Point mutations in a nanobody modelled against a Paenibacillus transposase

The target was an IS116/IS110/IS902 family transposase from Paenibacillus sp. cl6col.

Target sequence: MQAKLNTRALLDQVIPAYEGVFSDLYSATSLQVLQSCLQGQMDGAEIIEKALIKYAGRSRSQSWIREKSIRIEELLGKWKEERTSPSQTEALKGMITLLLTFQAQLKQLEQQMEEISVQLPELDLLKYIPGIGEKLERL

Starting nanobody, numbered sequentially along the chain: QVQLVESGGGLVQAGGSLRLSCAASGIQVILSNVAWYRQDPGKQRALVARIQIFGDTDYDDSVKGRFTISRDNAKNTVHLQMNSLKPEDTAVYYCNADDVLLLRDYWGQGTQVTVSS

Modelled complex:
């Protein structure tokens, strides 16, 4: 939670137009796109579309890909001309890396807990107690 | 230095199974989008199966229900379990890993899968 708040604050200073691009700023797709943008790897519409296809998976329509790529190209054009804070940019890159690392390890832990629940049905019943499922997802 | 090493290919009769492995070094597969591609002679590489950084999987329609991609983070390895193999599955299979820390994708050398009728 605190890392997400700090990331949003840094985003507002570094590239504020980015927050509205994806419905979930903290999704795997959004965080990877943002990291690629901050690393200077999203140079041109074709590269942006390839990255979106790679990070979003096969389930996204071509119109969604096109819409997002246009939006990203526009905001990067303005950002490259107006950005003034290398130290805040580096801090934001660090926070995105932290979020990606943390969320990937949480997803692995969730998968390990689910595997244990299948082998021990008594533990699976804990998911039906109000509040337990929410705490497990926050880990 | 990043290295992806595929193994587990070979010759198998139709209806049989193979398990491909992609052992990674220099990157962590938990922080990678990892995929298996196939290449037919004279064609571009085509996606077969993908496992994304947060665990979502995606399969080509021709292999759904027969192939399963999985990640073993402890061994830093990704697997493709290939069941109910058909002669049409014959190809060179490549491991691809897109590392989120290095922001580069890497390819293995490929492993031949041959399915005889």
């Amino acid at each position: 939670m605190q890392a997400k708040l700090n990331t949003r604050a840094l985003l507002d200073q570094v590239i504020p137009a980015y927050e509205g691009v994806f419905s979930d700023l903290y999704s795997a797709t959004s965080l990877q796109v943002l990291q690629s943008c901050l690393q200077g790897q999203m140079d041109g519409a074709e590269i942006i579309e390839k990255a979106l296809i790679k990070y979003a998976g096969r389930s996204r329509s071509q119109s969604w890909i096109r819409e997002k790529s246009i939006r990203i190209e526009e905001l990067l054009g303005k950002w490259k001309e107006e950005r003034t804070s290398p130290s805040q940019t580096e801090a934001l890159k660090g926070m995105i890396t932290l979020l990606l690392t943390f969320q990937a390890q949480l997803k692995q832990l969730e998968q390990q807990m689910e595997e244990i629940s299948v082998q021990l049905p008594e533990l699976d019943l804990l998911k039906y107690i109000p509040g337990i499922g929410e705490k497990l997802e926050r880990l | 230095q990043v290295q992806l090493v595929e193994s587990g290919g070979g010759l198998v009769q139709a209806g049989g199974s193979l398990r491909l492995s992609c052992a990674a070094s220099g990157i962590q597969v938990i922080l990678s989008n990892v995929a298996w591609y196939r290449q037919d002679p004279g064609k571009q590489r085509a996606l077969v199966a993908r496992i994304q950084i947060f665990g979502d999987t995606d399969y080509d329609d021709s292999v759904k229900g027969r192939f399963t991609i999985s990640r073993d983070n402890a061994k830093n390895t990704v697997h493709l379990q290939m069941n109910s193999l058909k002669p049409e599955d014959t190809a060179v299979y490549y491991c691809n890993a897109d590392d989120v820390l290095l922001l580069r994708d890497y390819w293995g050398q490929g492993t031949q899968v041959t399915v005889s009728s």

Nothing was measured experimentally; all structures and outcomes are computational predictions.

Step 1. Introducing L31K+I53K was predicted to lower binding sharply relative to the starting design, which served as the reference. Binder L31 in CDR1 had rested on target T101, and binder I53 in CDR2 on target L100 and A104. The variant could not be placed reliably, perhaps because two charged side chains suited this largely nonpolar patch of helix poorly.

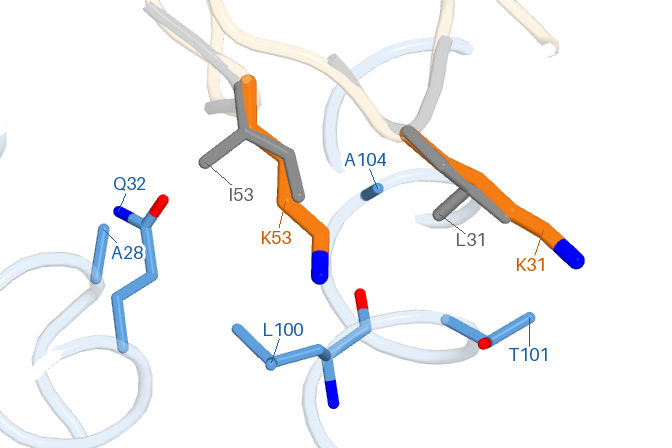
L31K+I53K laid onto the reference pose, with old side chains in gray, new ones in orange and target A28, Q32, L100, T101 and A104 in blue. In every panel, a dashed line is a polar contact in that particular model; the text goes by what most predictions agree on, which may be fewer bonds.

Step 2. R50F+Y59E gave what was likely a much poorer binder than the reference in the prediction. In CDR2, R50 had only grazed the target around K54, while the backbone of Y59 had hydrogen-bonded to target R58. No dependable pose emerged, and these modest contacts did not explain so large a loss.

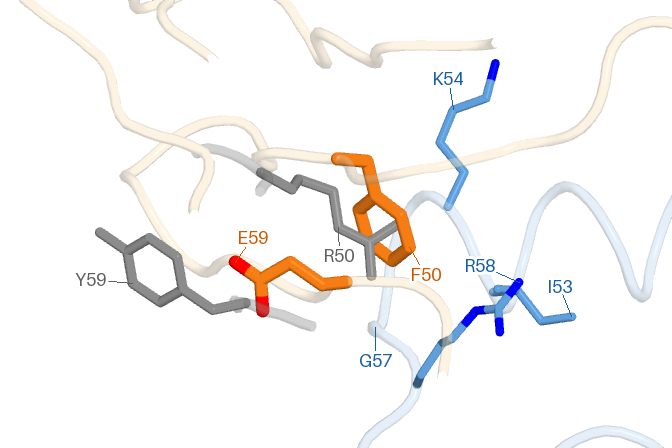
R50F+Y59E beside target I53, K54, G57 and R58.

Step 3. The Q52L+F54G variant, modelled with the target, appeared to be a far weaker binder. Binder Q52 had hydrogen-bonded to the backbone of target K54 and Y55, and binder F54 had covered target A28, L100, Q103, A104 and K107. A leucine side chain cannot form hydrogen bonds and glycine offers little packing surface, so either mutation could explain why the pose became uncertain.

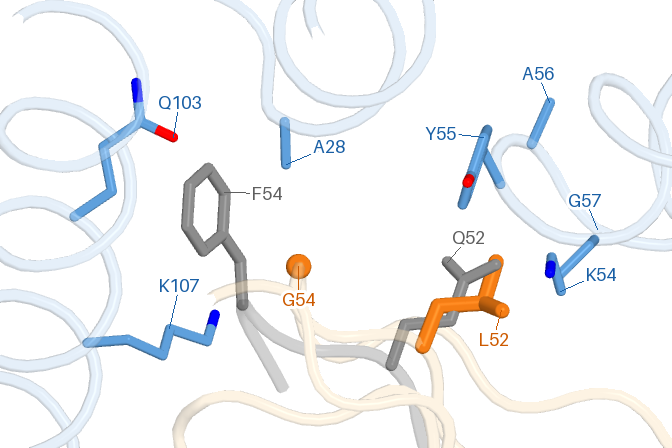
Q52L+F54G with target A28, K54, Y55, Q103 and K107.

Step 4. Introducing F54L+L103Y was predicted to raise binding, and this variant became the reference. The smaller binder L54 retained only target A28 and Q103 as partners. In CDR3, Y103 preserved the leucine's packing against target Q35 and Q39 and its backbone hydrogen bond to target Q41, though not its packing there. Binder V100 also lost contact with target L100, so the contacts offered no clear reason for the gain.

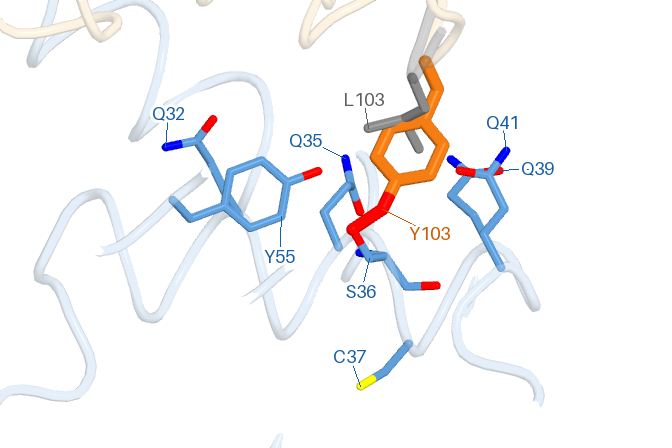
L103Y among target Q35, S36, Q39 and Q41.

Step 5. With L54Y+D58N, the nanobody was expected to be a much poorer binder than the reference. Binder L54 had lain against target A28 and Q103, while binder D58 had contacted target R58 and hydrogen-bonded to its backbone. The variant had no reliable pose. A bulky, hydroxyl-bearing ring or the loss of an acid near the arginine may have been responsible.

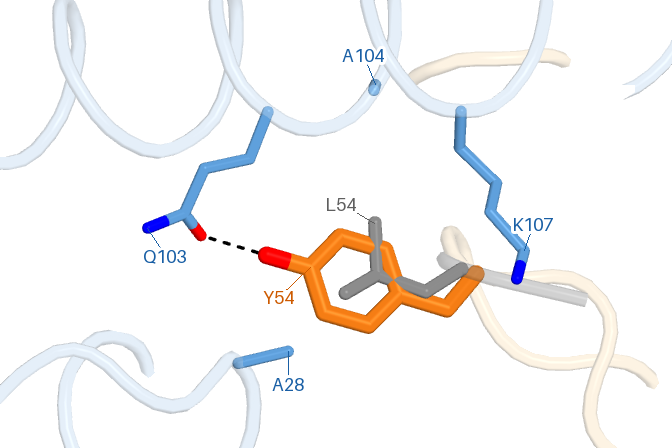
L54Y facing target A28, Q103, A104 and K107.

Step 6. Modelled in the complex, the R50F+Q52M variant seemed a weaker binder. Binder F50 lay against target K54, which the arginine had only brushed, and binder M52 against target Y55. However, the hydrogen bonds from Q52 to the target backbone disappeared, along with the salt bridge from binder D105 to target K54 and the contact of binder V100 with target Q32. Nonpolar packing apparently did not repay these losses.

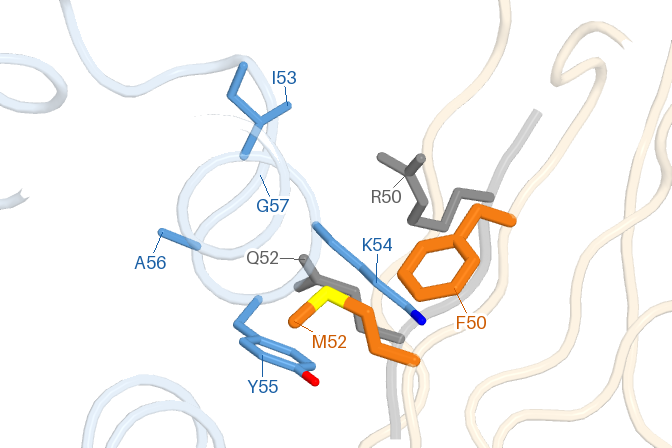
R50F+Q52M alongside target I53, K54, Y55 and A56.

Step 7. Introducing L31R+Y59R lowered predicted binding. Binder R31 merely skimmed target T101 and A104, whereas leucine had packed against the threonine, and binder position 59 lost its faint contact with target R58. Binder I30, N73 and V100 also stopped packing against target A104, Q108 and Q32, respectively, which suggested a looser fit across both helices.

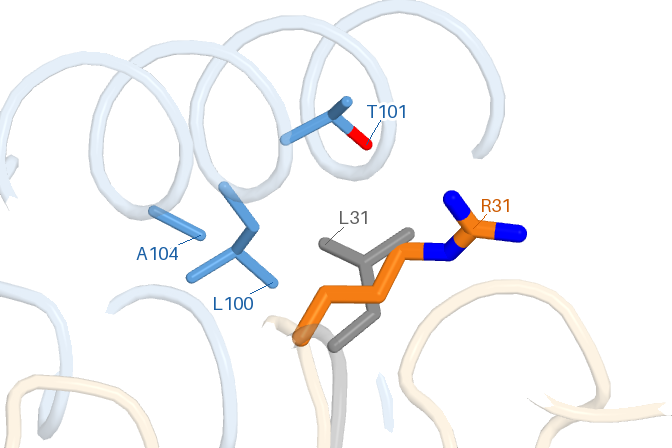
L31R near target L100, T101 and A104.

Step 8. R50K+Y103S yielded a likely poorer binder than the reference, according to the model. Binder K50, like the arginine, made only glancing contacts. Binder S103 hydrogen-bonded to target S36 and Q39, but gave up the tyrosine's packing against target Q35 and Q39 and the backbone bond to target Q41. Serine may have been too small to cover this surface.

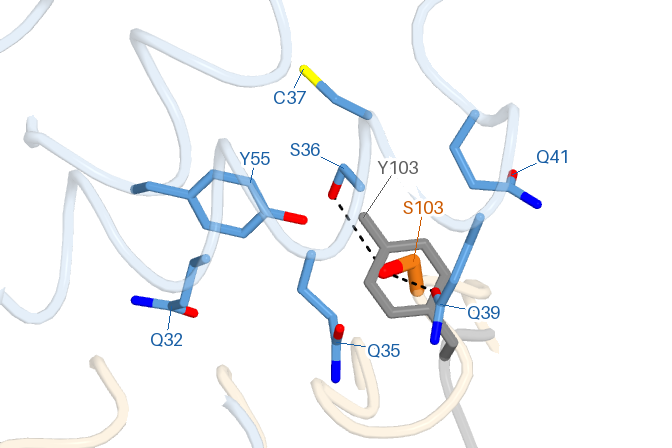
Y103S with target Q35, S36, Q39 and Q41.

Step 9. The modelled L54D+V100I variant appeared to bind more weakly. Binder D54 kept target A28 but lost target Q103, and binder I100 packed against target L100 where valine had met target Q32. Binder R50 replaced Q52 in bonding to the backbone of target K54, binder I53 gained contact with target L100, and binder Y103 lost its backbone bond to target Q41. Placing a carboxylate against an alanine was a plausible cost.

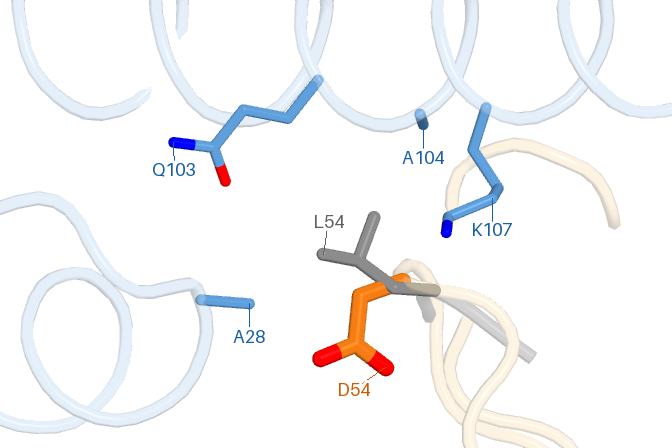
L54D next to target A28, Q103, A104 and K107.

Step 10. Introducing D58Q+V100I was predicted to strengthen binding, and both mutations entered the reference. Binder Q58 hydrogen-bonded to the backbone of target I53, replacing the aspartate's contacts with target R58. Binder I100 again traded target Q32 for target L100, and binder R50 settled against target K54. Because step 9 shared V100I, the two outcomes differed through the accompanying mutations, although the isoleucine's own contribution remained unknown.

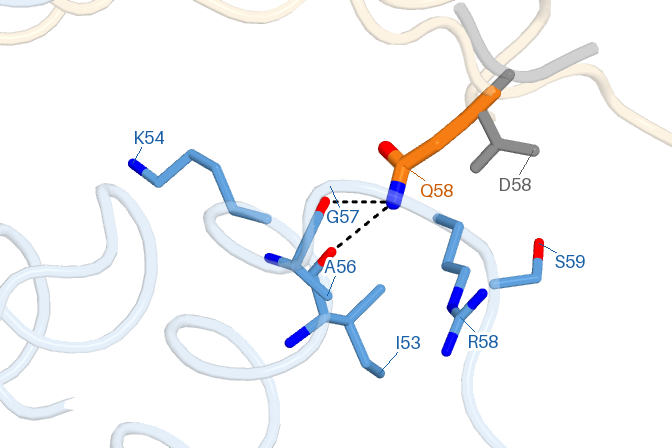
D58Q beside target I53, K54, G57 and R58.

Step 11. With I100L+Y103S, the design was computed to be a much poorer binder than the reference. The new leucine still reached target L100. Binder S103 held just a hydrogen bond to target Q39, whereas tyrosine had packed against target Q35 and Q39 and bonded to target Q41 and T97. As in step 8, removal of the ring was a plausible cause, though altered branching at binder position 100 could have contributed.

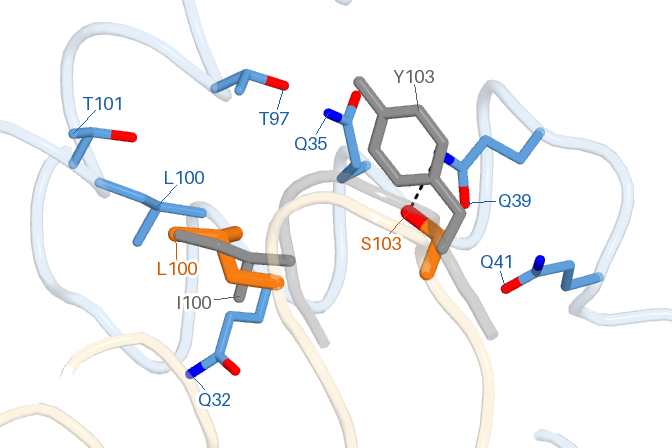
I100L+Y103S among target Q35, Q39, Q41, T97 and L100.

Step 12. The I100E+Y103L variant seemed a far weaker binder when modelled with the target. Binder E100 lay against target Q32 and gave up the isoleucine's hydrophobic contact with target L100. Binder L103 still covered target Q35 and Q39 but lacked the hydrogen bonds to target Q41 and T97. Both the added charge and the missing bonds may have mattered.

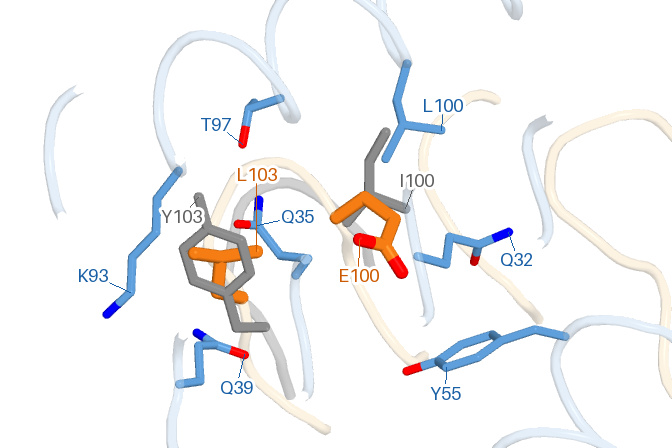
I100E+Y103L with target Q32, Q35, Q39, T97 and L100.

Step 13. Introducing D56G+D98N was predicted to reduce binding greatly. Binder D56 had rested on target G57, and D98 in CDR3 had formed a salt bridge with target K54. The model found no convincing placement for the variant. Neutral asparagine cannot sustain that ion pair, while glycine may have made CDR2 more flexible.

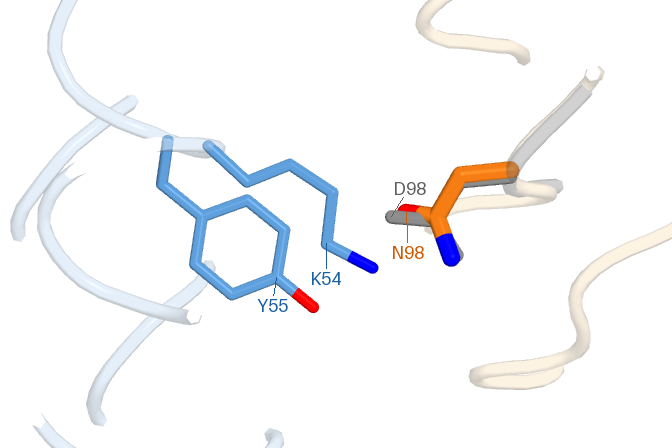
D98N laid onto the reference pose, near target K54 and Y55.

Step 14. T57D+D98T left the nanobody a much poorer predicted binder than the reference. Binder T57 had made no stable target contact, whereas binder D98 had paired with target K54. The pose was again uncertain. Together with step 13, this pointed to the salt bridge, although D98 had not been mutated alone in either case.

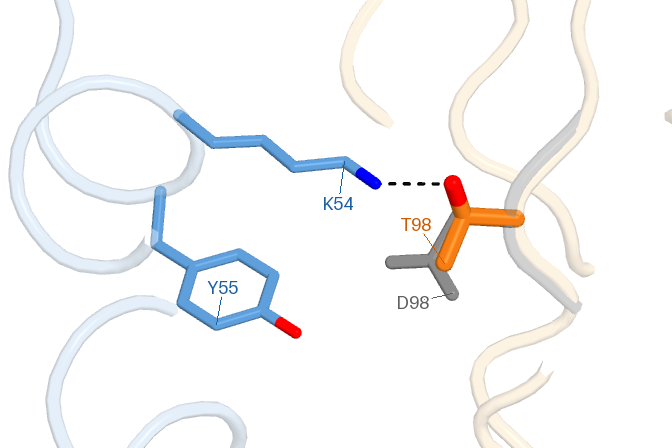
D98T facing target K54 and Y55.

Step 15. In the modelled complex, the N33L+R50L variant appeared to be a weaker binder. Binder L33 exchanged the asparagine's hydrogen bond to target Q32 for packing against target K54 and Y55, and binder L50 stayed against target K54. Binder Q58 shifted its hydrogen bond from the backbone of target I53 to that of target R58, and binder D105 lost its salt bridge to target K54. As in step 6, this lysine seemed poorly served by more hydrophobic surroundings.

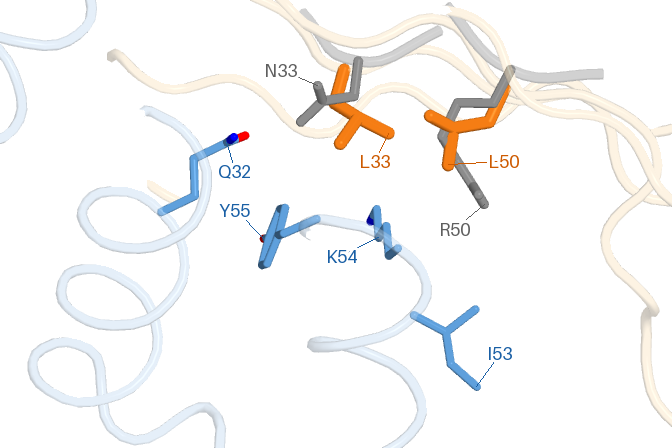
N33L+R50L alongside target Q32, I53, K54 and Y55.

Step 16. Introducing L31Y+L101V raised predicted binding, and the variant became the reference. Binder Y31 kept the leucine's contact with target T101, extended over target A104 and Q105, and hydrogen-bonded to the latter. Binder V101, like the leucine before it, only grazed target T97 and T101. Binder D98 lost packing against target K54 but kept the salt bridge. The tyrosine's wider reach was the likelier explanation, though the two mutations were not separated.

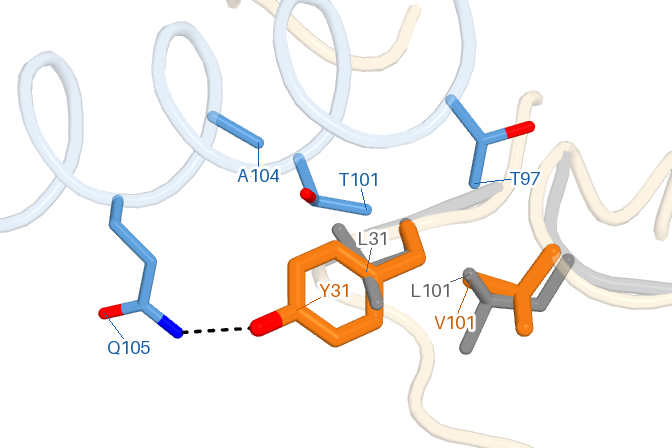
L31Y+L101V with target T97, T101, A104 and Q105.

Step 17. Q52F+I100S was expected to make a much poorer binder than the reference. Binder F52 lay against target K54 and Y55, replacing the glutamine's hydrogen bonds to the backbone of target K54 and A56. Binder S100 bonded to target Q35 and T97 but no longer covered target L100. New contacts elsewhere, including a salt bridge from binder D61 to target R58, apparently did not compensate, and binder D56 and Q58 lost their holds on target G57 and I53.

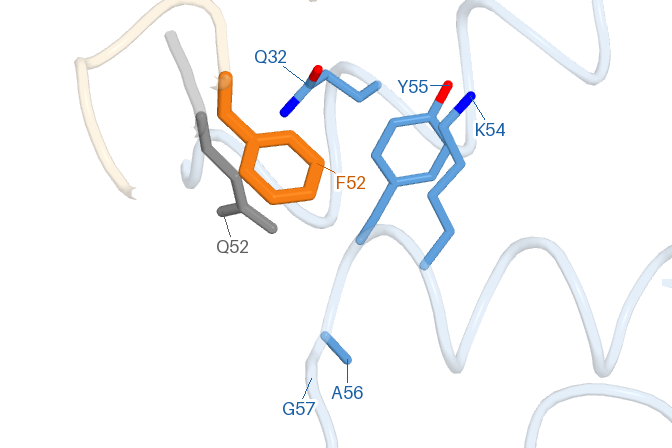
Q52F beside target Q32, K54, Y55 and A56.

Step 18. The I53Q+D98V variant, as modelled, seemed a far weaker binder. Binder I53 had only lightly touched target A28, Q32, L100 and A104, while binder D98 had supplied a salt bridge to target K54. No trustworthy pose was obtained, consistent with a need for that charge pair, although a polar residue at binder position 53 may also have been costly.

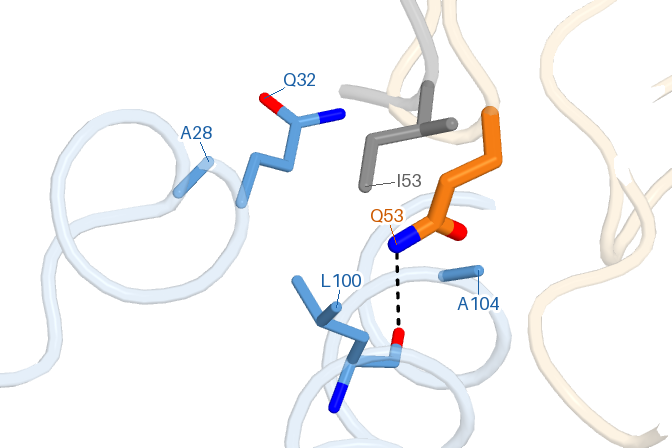
I53Q near target A28, Q32, L100 and A104.

The best design overall came from step 16 and carried L31Y+F54L+D58Q+V100I+L101V+L103Y. It was predicted to bind far better than the starting nanobody, and its interface was modelled with confidence.

Final sequence: QVQLVESGGGLVQAGGSLRLSCAASGIQVIYSNVAWYRQDPGKQRALVARIQILGDTQYDDSVKGRFTISRDNAKNTVHLQMNSLKPEDTAVYYCNADDIVLYRDYWGQGTQVTVSS

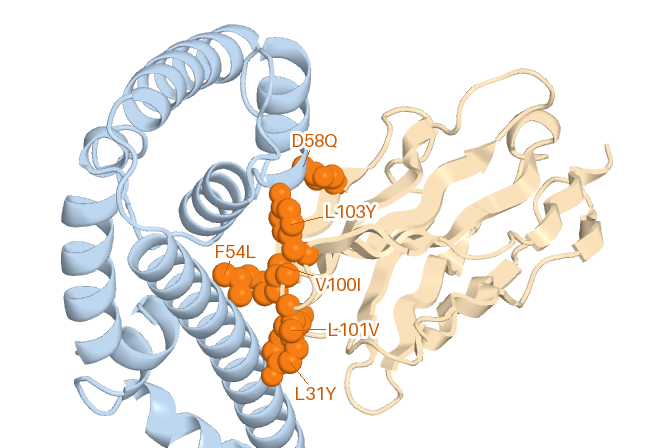
The whole final complex, with the target in pale blue, the binder in pale orange and the side chains that differ from the start as orange spheres.

Because mutations were made in pairs, preferences at single positions remained inferences. Around target K54 and the adjoining loop, the predictions favored polar binder residues: acids at 98 and 105 for salt bridges, glutamines at 52 and 58 for hydrogen bonds to the target backbone, and retention of R50 and D56. Along the target helix spanning L100 to Q108, they favored hydrophobic or aromatic packing from binder I30, Y31, L54 and I100, supported by framework N73. On the target stretch from Q32 to Q41, they favored a hydrogen-bonding asparagine at binder position 33 and a large side chain able both to pack and to hydrogen-bond, such as tyrosine, at 103.

The binder changes to avoid, on these predictions, were removal of the acid at 98, hydrophobic replacements at 33, 50 or 52, charged or polar residues at 53, 54 or 100, a positive charge at 31, and a side chain as small as serine at 103.